# An antibody Fv against DNA damage-inducible protein I

A tryptophan on a helix is the landmark of this site on DNA damage-inducible protein I. Around it lie loops rich in threonine and alanine, and the protein's C-terminal tail. The binder is an antibody Fv. All structures here are computed, and every effect on binding is a judgement drawn from a predicted interface, with nothing measured.

Target sequence: MRIEVSIAKTTALPSGALEALNNELSRRIDQQFPAKPSQVTVRFATANNLSVIGGLKEDKDRISEILQETWESADDWFIHDVP

Starting Fv: VH: EVQLVESGGGLVQPGGSLRLSCAASGFTFKDFFMNWVRQAPGKGLEWVGEIENEEFSYTTHYAESVKGRFTISRDDSKNSLYLQMNSLKTEDTAVYYCARSGQVFDPKKGKLVYNEPWGQGTTVTVSS VL: DIVMTQTPLSLSVTPGQPASISCKSSQSLVDSDGFTYLNWVLQKPGQSPQRLIYEASNRVSGVPDRFSGSGSGTDFTLKISRVEAEDVGVYYCMQNLDGYTFGQGTKLEIK

Here is the predicted structure of the unmutated complex.
């Protein structure tokens, strides 16, 4: 599966945040889909988007939930830029 | 506390020049895109232009009405945004606002949220 | 520049009654990526403008569910199901497909 996460380029994030998100999302997806090789890319683009290529519709739904859970648990992986 | 404070407004004759400044505090200024917006007396809001951050090479964009006459710049080391206005016209008379645009991560909500404060504005009057 | 046209320019509404604001763009605000670059912004008296709706119909976090956006292409509507006193101000539609363009604004007042 190829998972592409786009974050609107107007989103202000600290240095290294996209890489941290990419690494954590990859780790969680590998845990939830151990039999399916996956490649995760997190990048800035024009708009927020989640694209899943090479999976079922239900795989995209689960990956969308994992992305939301990853944001909700940012204390586990988000490095800094909290004052 | 996020604050944006514009300065440099005043009275100027048509064809003149003026430089506006915006001092930012209470956030990591270098991470944000910044905008100038203006409001002429008795009129609605008009976007003037945008400057992107260092990751996007400080690229600038302008409304057609000001293109070629106005230049946006920033100094991230001084947390400051600037608007150089040249060849001023009477239709440039307005209150000028600096504005922070975009989403930020809200650690309390666990998600990205819009947080787009504006300054109180500085008045530019172009009159003969 | 993309021209944004709002109607009406002024509303006077009894508290608890609905309000509706129309916005038309001079060209489609749907890009090849499938996203609609239409926003609604509220400027309350003495305050900075704040985004209410993005991508035509998505509420910004913290915006009450009595606000709803709809429309596609060039025709858009903001609805307030029950107007409250705190809703007074000037409402703008704003495109962000190519630069930024605001509509003329719609002043909402309580009668």
């Amino acid at each position: 599966m190829r998972i592409e996460v786009s974050i609107a380029k107007t989103t202000a994030l600290p240095s290294g945040a996209l890489e941290a998100l990419n690494n954590e999302l990859s780790r969680r997806i590998d845990q939830q889909f151990p039999a399916k090789p996956s490649q995760v890319t997190v990048r800035f683009a024009t708009a927020n988007n989640l694209s899943v290529i090479g999976g079922l519709k239900e795989d995209k739904d689960r990956i969308s939930e994992i992305l939301q859970e990853t944001w909700e648990s940012a204390d586990d992986w988000f490095i800094h830029d909290v004052p | 506390e996020v604050q944006l404070v514009e300065s440099g407004g005043g009275l100027v004759q048509p064809g003149g020049s003026l430089r506006l400044s915006c001092a930012a505090s209470g956030f990591t200024f270098k991470d944000f895109f910044m905008n100038w917006v203006r409001q002429a007396p008795g009129k609605g809001l008009e976007w003037v232009g945008e400057i992107e951050n260092e990751e996007f090479s400080y690229t600038t964009h302008y409304a057609e009405s000001v293109k070629g006459r106005f230049t946006i710049s920033r100094d991230d080391s001084k947390n400051s945004l600037y608007l150089q206005m040249n060849s001023l016209k009477t239709e440039d008379t307005a209150v000028y606002y600096c504005a922070r645009s975009g989403q930020v991560f809200d650690p309390k909500k666990g998600k990205l949220v819009y947080n787009e404060p504006w300054g109180q504005g500085t008045t530019v009057t172009v009159s003969s | 520049d993309i021209v944004m046209t709002q109607t009406p320019l002024s509303l006077s509404v009894t508290p608890g009654q609905p309000a509706s604001i129309s916005c038309k763009s001079s060209q489609s605000l749907v890009d090849s990526d499938g996203f609609t670059y239409l926003n609604w912004v509220l400027q309350k008296p003495g305050q900075s403008p704040q985004r209410l709706i993005y991508e035509a119909s998505n509420r910004v976090s913290g915006v009450p569910d009595r606000f709803s956006g709809s429309g596609s292409g060039t025709d858009f509507t903001l609805k307030i199901s029950r107007v409250e006193a705190e809703d007074v101000g000037v409402y703008y539609c704003m495109q962000n497909l190519d630069g930024y363009t605001f509509g003329q604004g719609t002043k909402l007042e309580i009668k």

Binder residues carry H: for the heavy chain or L: for the light chain, and target residues have no prefix. Numbering runs sequentially along each chain and follows no antibody scheme. Each round applies one or more swaps to the parent, the best design so far.

## The heavy-chain loops and their light-chain neighbours

Round 1 is H:G102Q, in CDR-H3, where the glycine just brushes T10. The predicted call is sharply reduced binding. The variant cannot be placed on the target with confidence, so its contacts are unknown. The loop may need glycine's small size or its backbone freedom.

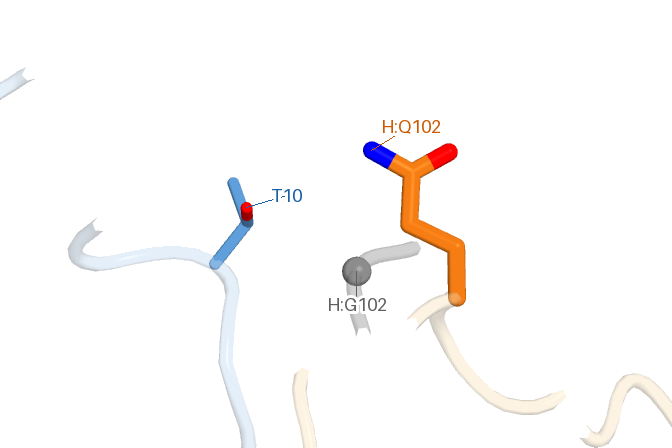
H:G102Q beside target T10, with the old side chain in gray, the new one in orange and target residues in blue. Each close-up shows one of several predicted models, with close polar atoms joined by dashes; some don't hold up in repeat predictions, and the text doesn't count them.

Round 2, H:V104M, changes a CDR-H3 valine that grazes A12. The result is a large computed loss in affinity, with no reliable pose. Since valine touches so little, its job may be to shape the loop, as a β-branched residue restricts the backbone more than methionine does.

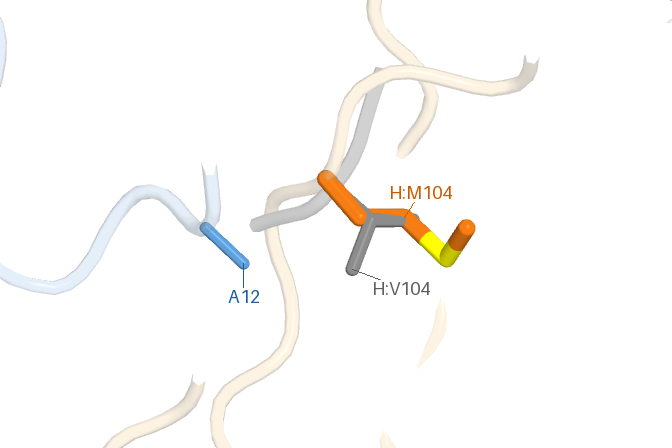
H:V104M beside target A12.

Round 3 is H:D31N + H:F105S. The CDR-H1 aspartate sits near the like charge of D81, and the CDR-H3 phenylalanine rests against W71 and A74. Predicted engagement falls far below the parent's, and no dependable complex emerges. Stripping an aromatic ring from the helix seems costlier than neutralizing an aspartate, but the swaps are not tested apart.

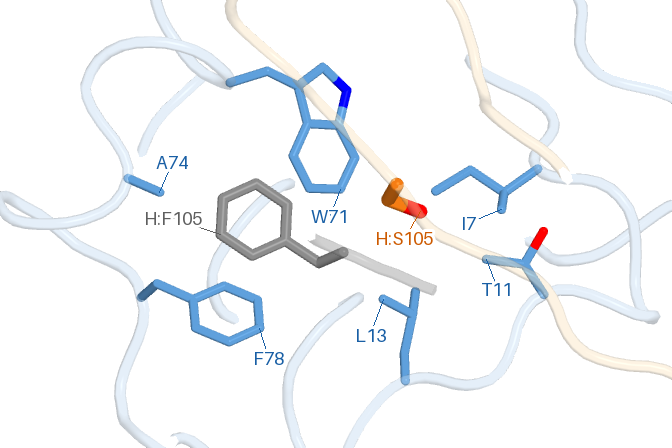
H:F105S, laid onto the parent's pose, with target I7, T11, L13, W71, A74 and F78.

Round 4, H:V104L + L:E55K, alters the valine near A12 and a CDR-L2 glutamate at the edge of A47. Modeling suggests that the binder loses much of its affinity. Its placement is uncertain, and either the loss of β-branching or the charge reversal could be responsible.

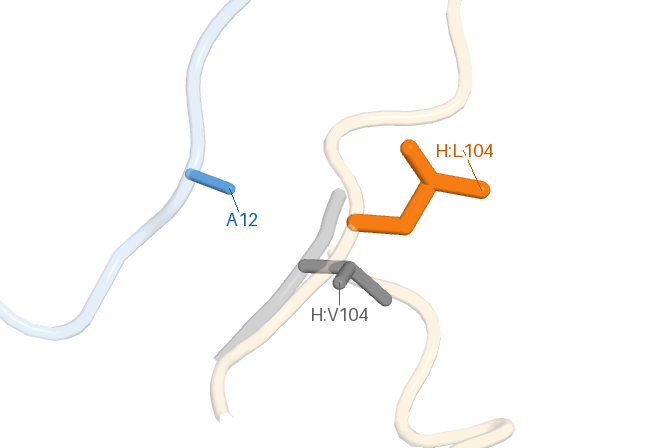
H:V104L beside target A12.

## The target surface from F44 to N49

Round 5 is H:F56Y + L:F35T. The CDR-H2 phenylalanine lies against K9 and F44, while the CDR-L1 phenylalanine covers A47 and N49. In silico, this looks like a major downgrade. There is no trustworthy pose to inspect, though both swaps put a hydroxyl into a packing position, where burial without a hydrogen-bond partner could be costly.

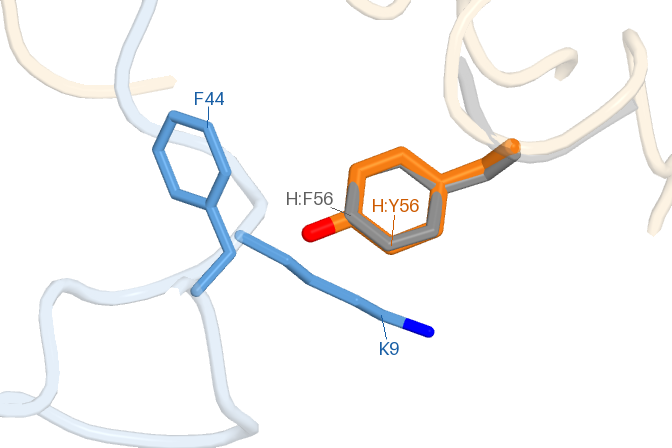
H:F56Y with target K9 and F44.

Round 6, L:F35I, changes only the ring over A47 and N49. The predicted grip is tighter than before, and this variant becomes the parent. Isoleucine keeps the packing against A47 and gives up N49. A compact, branched hydrophobe probably fits beside the alanine better than a broad ring does.

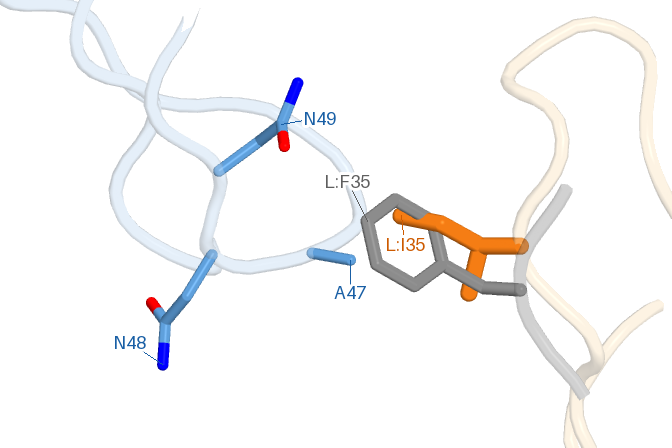
L:F35I with target A47, N48 and N49.

## Around T11, A12 and the target's tail

Round 7 is H:L112Y, at a CDR-H3 leucine that nestles among I7, T11 and W71 in the parent. The prediction is much weaker binding, with no convincing placement of the Fv. Tyrosine is plausibly too long, or too polar at its tip, for this largely nonpolar space.

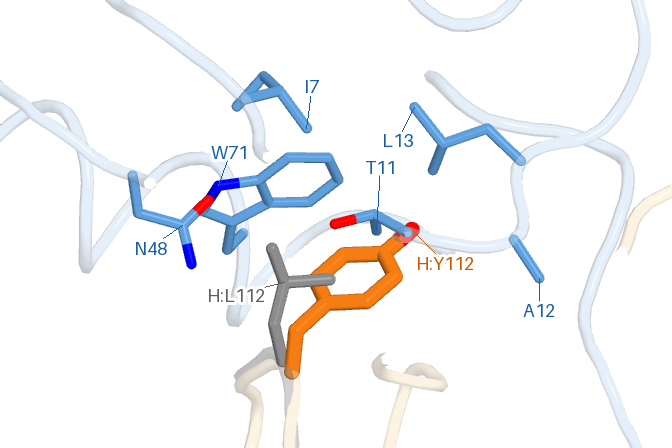
H:L112Y with target I7, T11, A12, L13, N48 and W71.

Round 8 is H:F32V + H:Q103Y. In CDR-H1, H:F32 leans on A12. In CDR-H3, H:Q103 packs against T11, makes a backbone-to-backbone hydrogen bond with A12 and also hydrogen-bonds to N48. Computed affinity drops steeply, and the pose is unresolved. Valine may fall short of A12, or tyrosine may not fit where the slimmer glutamine meets N48.

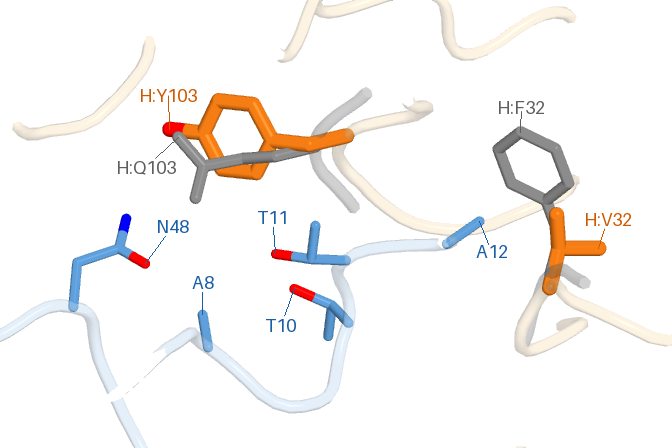
H:F32V + H:Q103Y with target A8, T10, T11, A12 and N48.

Round 9 is H:D31Y + L:Y37L. The aspartate only skims A12, L13 and P14, while the CDR-L1 tyrosine hydrogen-bonds to T46 and packs against T46 and A47. Predicted engagement improves on the parent, and both swaps are carried forward.

H:Y31 now lies across A12, L13, P14 and D81, and hydrogen-bonds to D81. L:L37 retains only the packing on T46. Elsewhere, H:Q103 loses its packing on T11, and H:L112 no longer rests on I7. A likely source of the gain is that a ring fills out the surface and offers D81 a donor in place of a like charge, though the light-chain swap may contribute too.

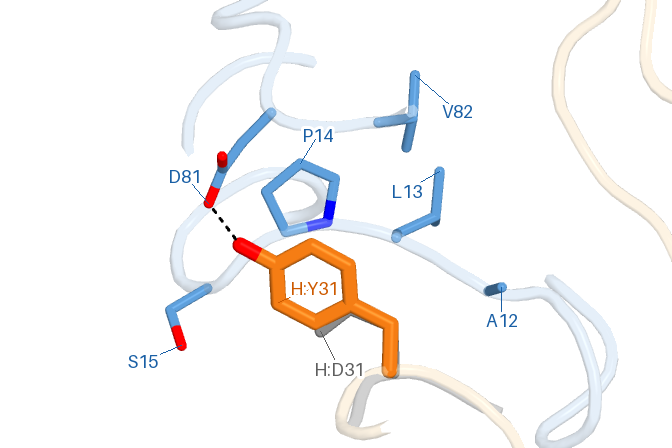
H:D31Y with target A12, L13, P14, S15, D81 and V82.

## The light chain over T46 and A47

Round 10, L:I35V + L:L37F, changes the residues resting on A47 and T46, respectively. Modeling suggests that the binder gives up a great deal of affinity. Both new side chains keep those partners, and H:Q103 and H:L112 even regain their packing on T11 and I7. The contacts do not explain the loss.

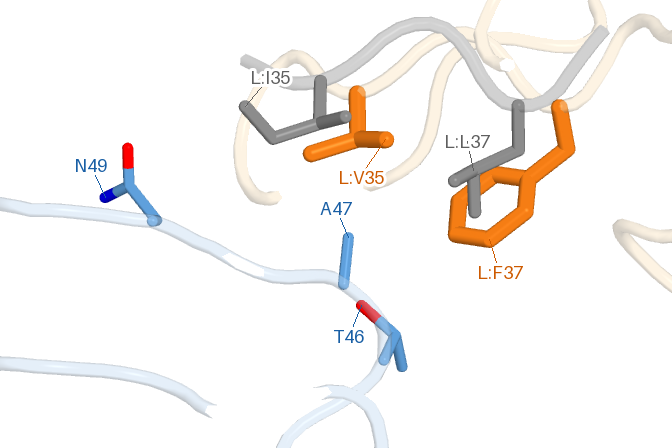
L:I35V + L:L37F with target T46, A47 and N49.

Round 11 is L:E55F, at the glutamate that lightly touches A47 and N48. Checked in silico, it is a severe downgrade. The phenylalanine does pack against A47, so the added contact is no guide here. Together with round 4, this suggests that the acid has a role beyond touching the target, perhaps in supporting neighbouring binder loops.

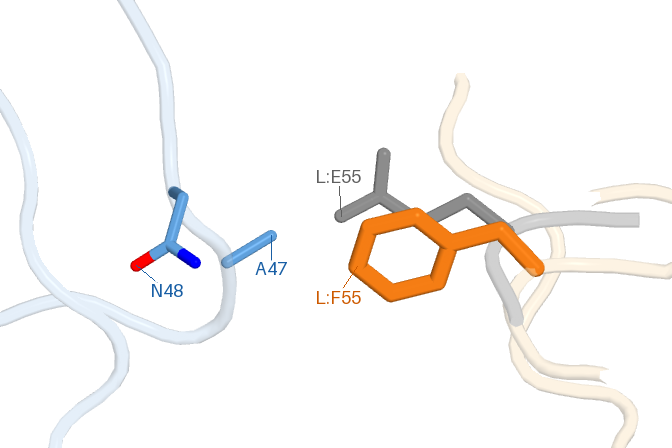
L:E55F with target A47 and N48.

## CDR-H1 and CDR-L1

Round 12, H:F32L, replaces the ring that sits on A12. The modelled grip is far looser than before. Leucine still reaches A12, so no lost partner accounts for the result. The flat ring may fill the space or brace CDR-H1 better than an aliphatic side chain, which would also fit the valine variant of round 8.

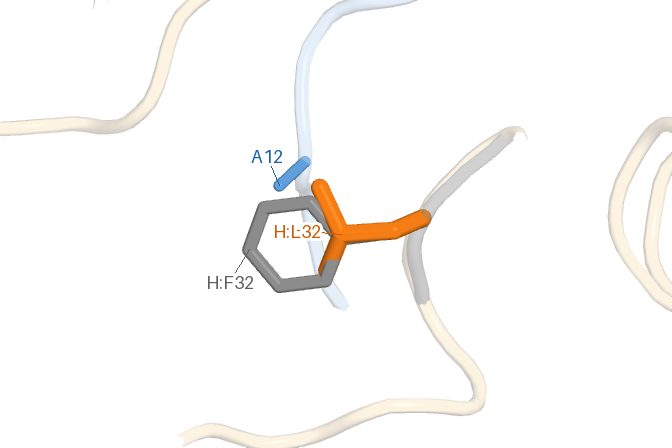
H:F32L beside target A12.

Round 13 is H:T28N + H:Y31D. The threonine hydrogen-bonds to the backbone of D81, and the tyrosine spans A12 to P14 while bonding to D81. The predicted call is greatly reduced binding. H:N28 merely grazes P83, and H:D31 returns to skimming A12, L13 and P14. Both swaps let go of D81, which probably loosens the hold on the tail, but their shares cannot be separated.

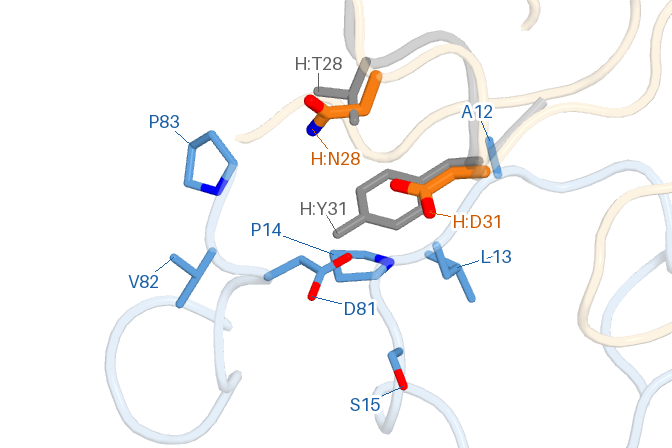
H:T28N + H:Y31D with target A12, L13, P14, S15, D81, V82 and P83.

Round 14, L:I35F, puts the starting residue back in place of the isoleucine on A47. The result is a computed loss in affinity. The ring covers A47 and N49, H:Q103 regains T11, and L:D31 forms a hydrogen bond to T46. These additions do not explain the ranking, but it agrees with round 6: isoleucine is preferred to phenylalanine in both backgrounds.

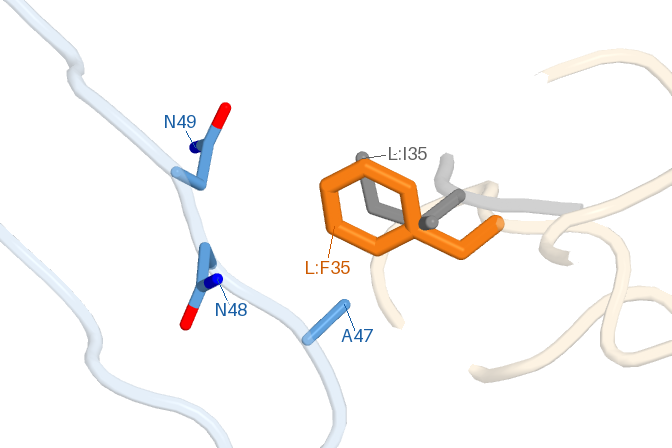
L:I35F with target A47, N48 and N49.

## Around CDR-H2 and CDR-H3

Round 15 is H:F56L + H:V104Q, changing the ring against K9 and F44 and the valine at the fringe of A12. Predicted engagement is far poorer than the parent's. Each new residue touches the same partners as the old, so the contacts leave the cause open. Leucine may match F44 less well than a ring does, or glutamine may fail to hold the loop as valine does.

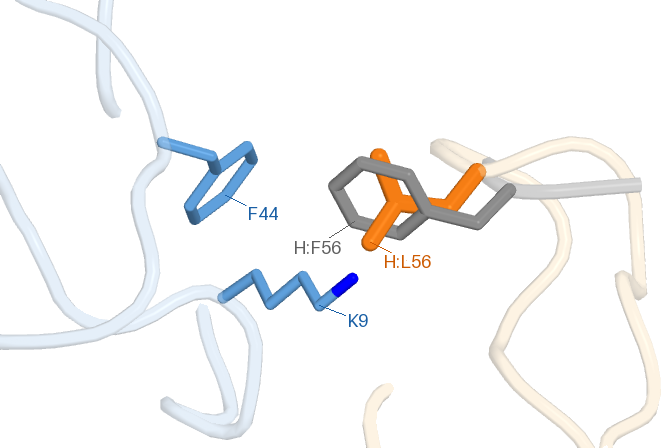
H:F56L with target K9 and F44.

Round 16 is H:Q103Y + H:G110P. The glutamine hydrogen-bonds to A12 and N48, and the CDR-H3 glycine has glancing contact with W71 and E72. Modeling suggests a heavy loss of affinity and yields no credible pose. The tyrosine is shared with round 8, which makes it a suspect, but proline could also distort the loop by constraining a flexible position.

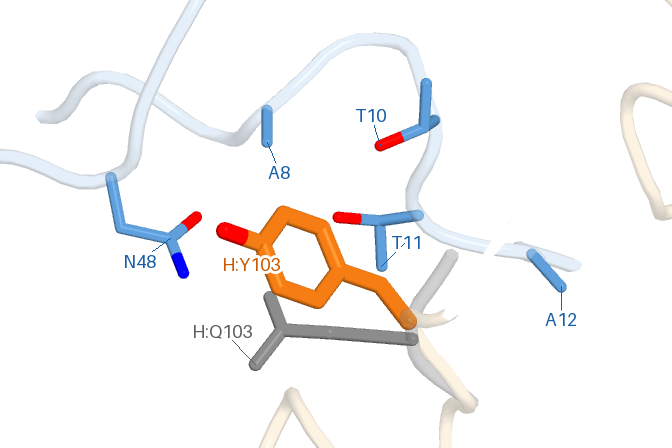
H:Q103Y with target A8, T10, T11, A12 and N48.

Round 17 is H:L112V + L:L37F. The heavy-chain leucine bridges T11 and W71, and the light-chain leucine rests on T46. In silico, this is a large step down.

Valine keeps T11 but not W71, and the phenylalanine only brushes T46 and A47. H:T28, H:Y31 and H:F32 gain packing on P83, while H:Y31 loses A12 and H:Q103 loses its bond to N48. Such scattered changes suggest that the Fv shifts on the target, and either swap could be the cause.

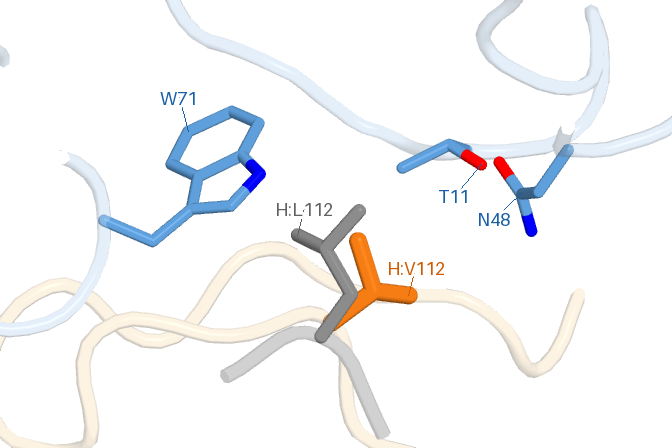
H:L112V with target T11, N48 and W71.

## The whole interface

The best design is the round 9 variant, which carries H:D31Y + L:F35I + L:Y37L relative to the start. It is predicted to bind far better than the starting Fv, and its interface is modelled with confidence.

Final Fv: VH: EVQLVESGGGLVQPGGSLRLSCAASGFTFKYFFMNWVRQAPGKGLEWVGEIENEEFSYTTHYAESVKGRFTISRDDSKNSLYLQMNSLKTEDTAVYYCARSGQVFDPKKGKLVYNEPWGQGTTVTVSS VL: DIVMTQTPLSLSVTPGQPASISCKSSQSLVDSDGITLLNWVLQKPGQSPQRLIYEASNRVSGVPDRFSGSGSGTDFTLKISRVEAEDVGVYYCMQNLDGYTFGQGTKLEIK

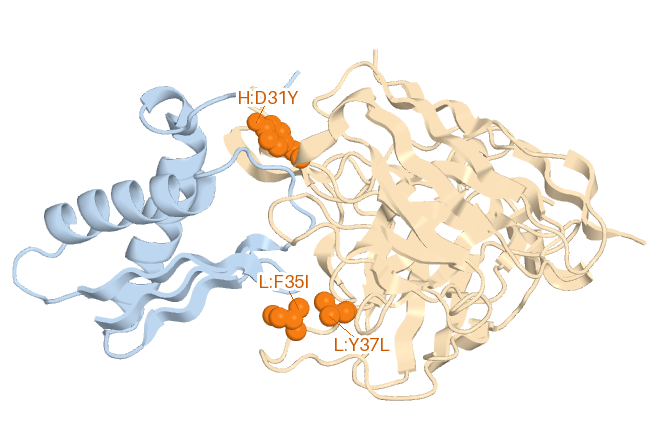
The whole final complex, with the target in pale blue, the binder in pale orange and the side chains of H:D31Y + L:F35I + L:Y37L as orange spheres.

The predictions favor a binder that covers the K9 to P14 loop with heavy-chain aromatics. H:F32 sits on A12, where leucine is a poor substitute, and H:Y31 links that loop to D81 with its ring and hydroxyl. H:T28 bonds to the D81 backbone, and H:F56 lies against K9 and F44. Other contacts appear in the model but are never varied: H:F33 on K9 and T10, H:F27 on P83, and salt bridges from H:E52 to K9 and from L:D33 to R43.

At W71, the favored side chains are hydrophobic: a ring at H:F105, which also meets A74 and H80, and a mid-sized aliphatic at H:L112. H:Q103 supplies hydrogen bonds to A12 and N48. On the light chain, the best design meets A47 and T46 with the aliphatic L:I35 and L:L37, though only the isoleucine's advantage is isolated.

The predictions argue against a long side chain at H:G102 or H:V104, tyrosine at H:L112, and phenylalanine at L:I35 or L:E55. Paired swaps also caution against an acid facing D81 and tyrosine at H:Q103. Residues that scarcely touch this target can still matter greatly, and extra contacts do not by themselves mean tighter predicted binding.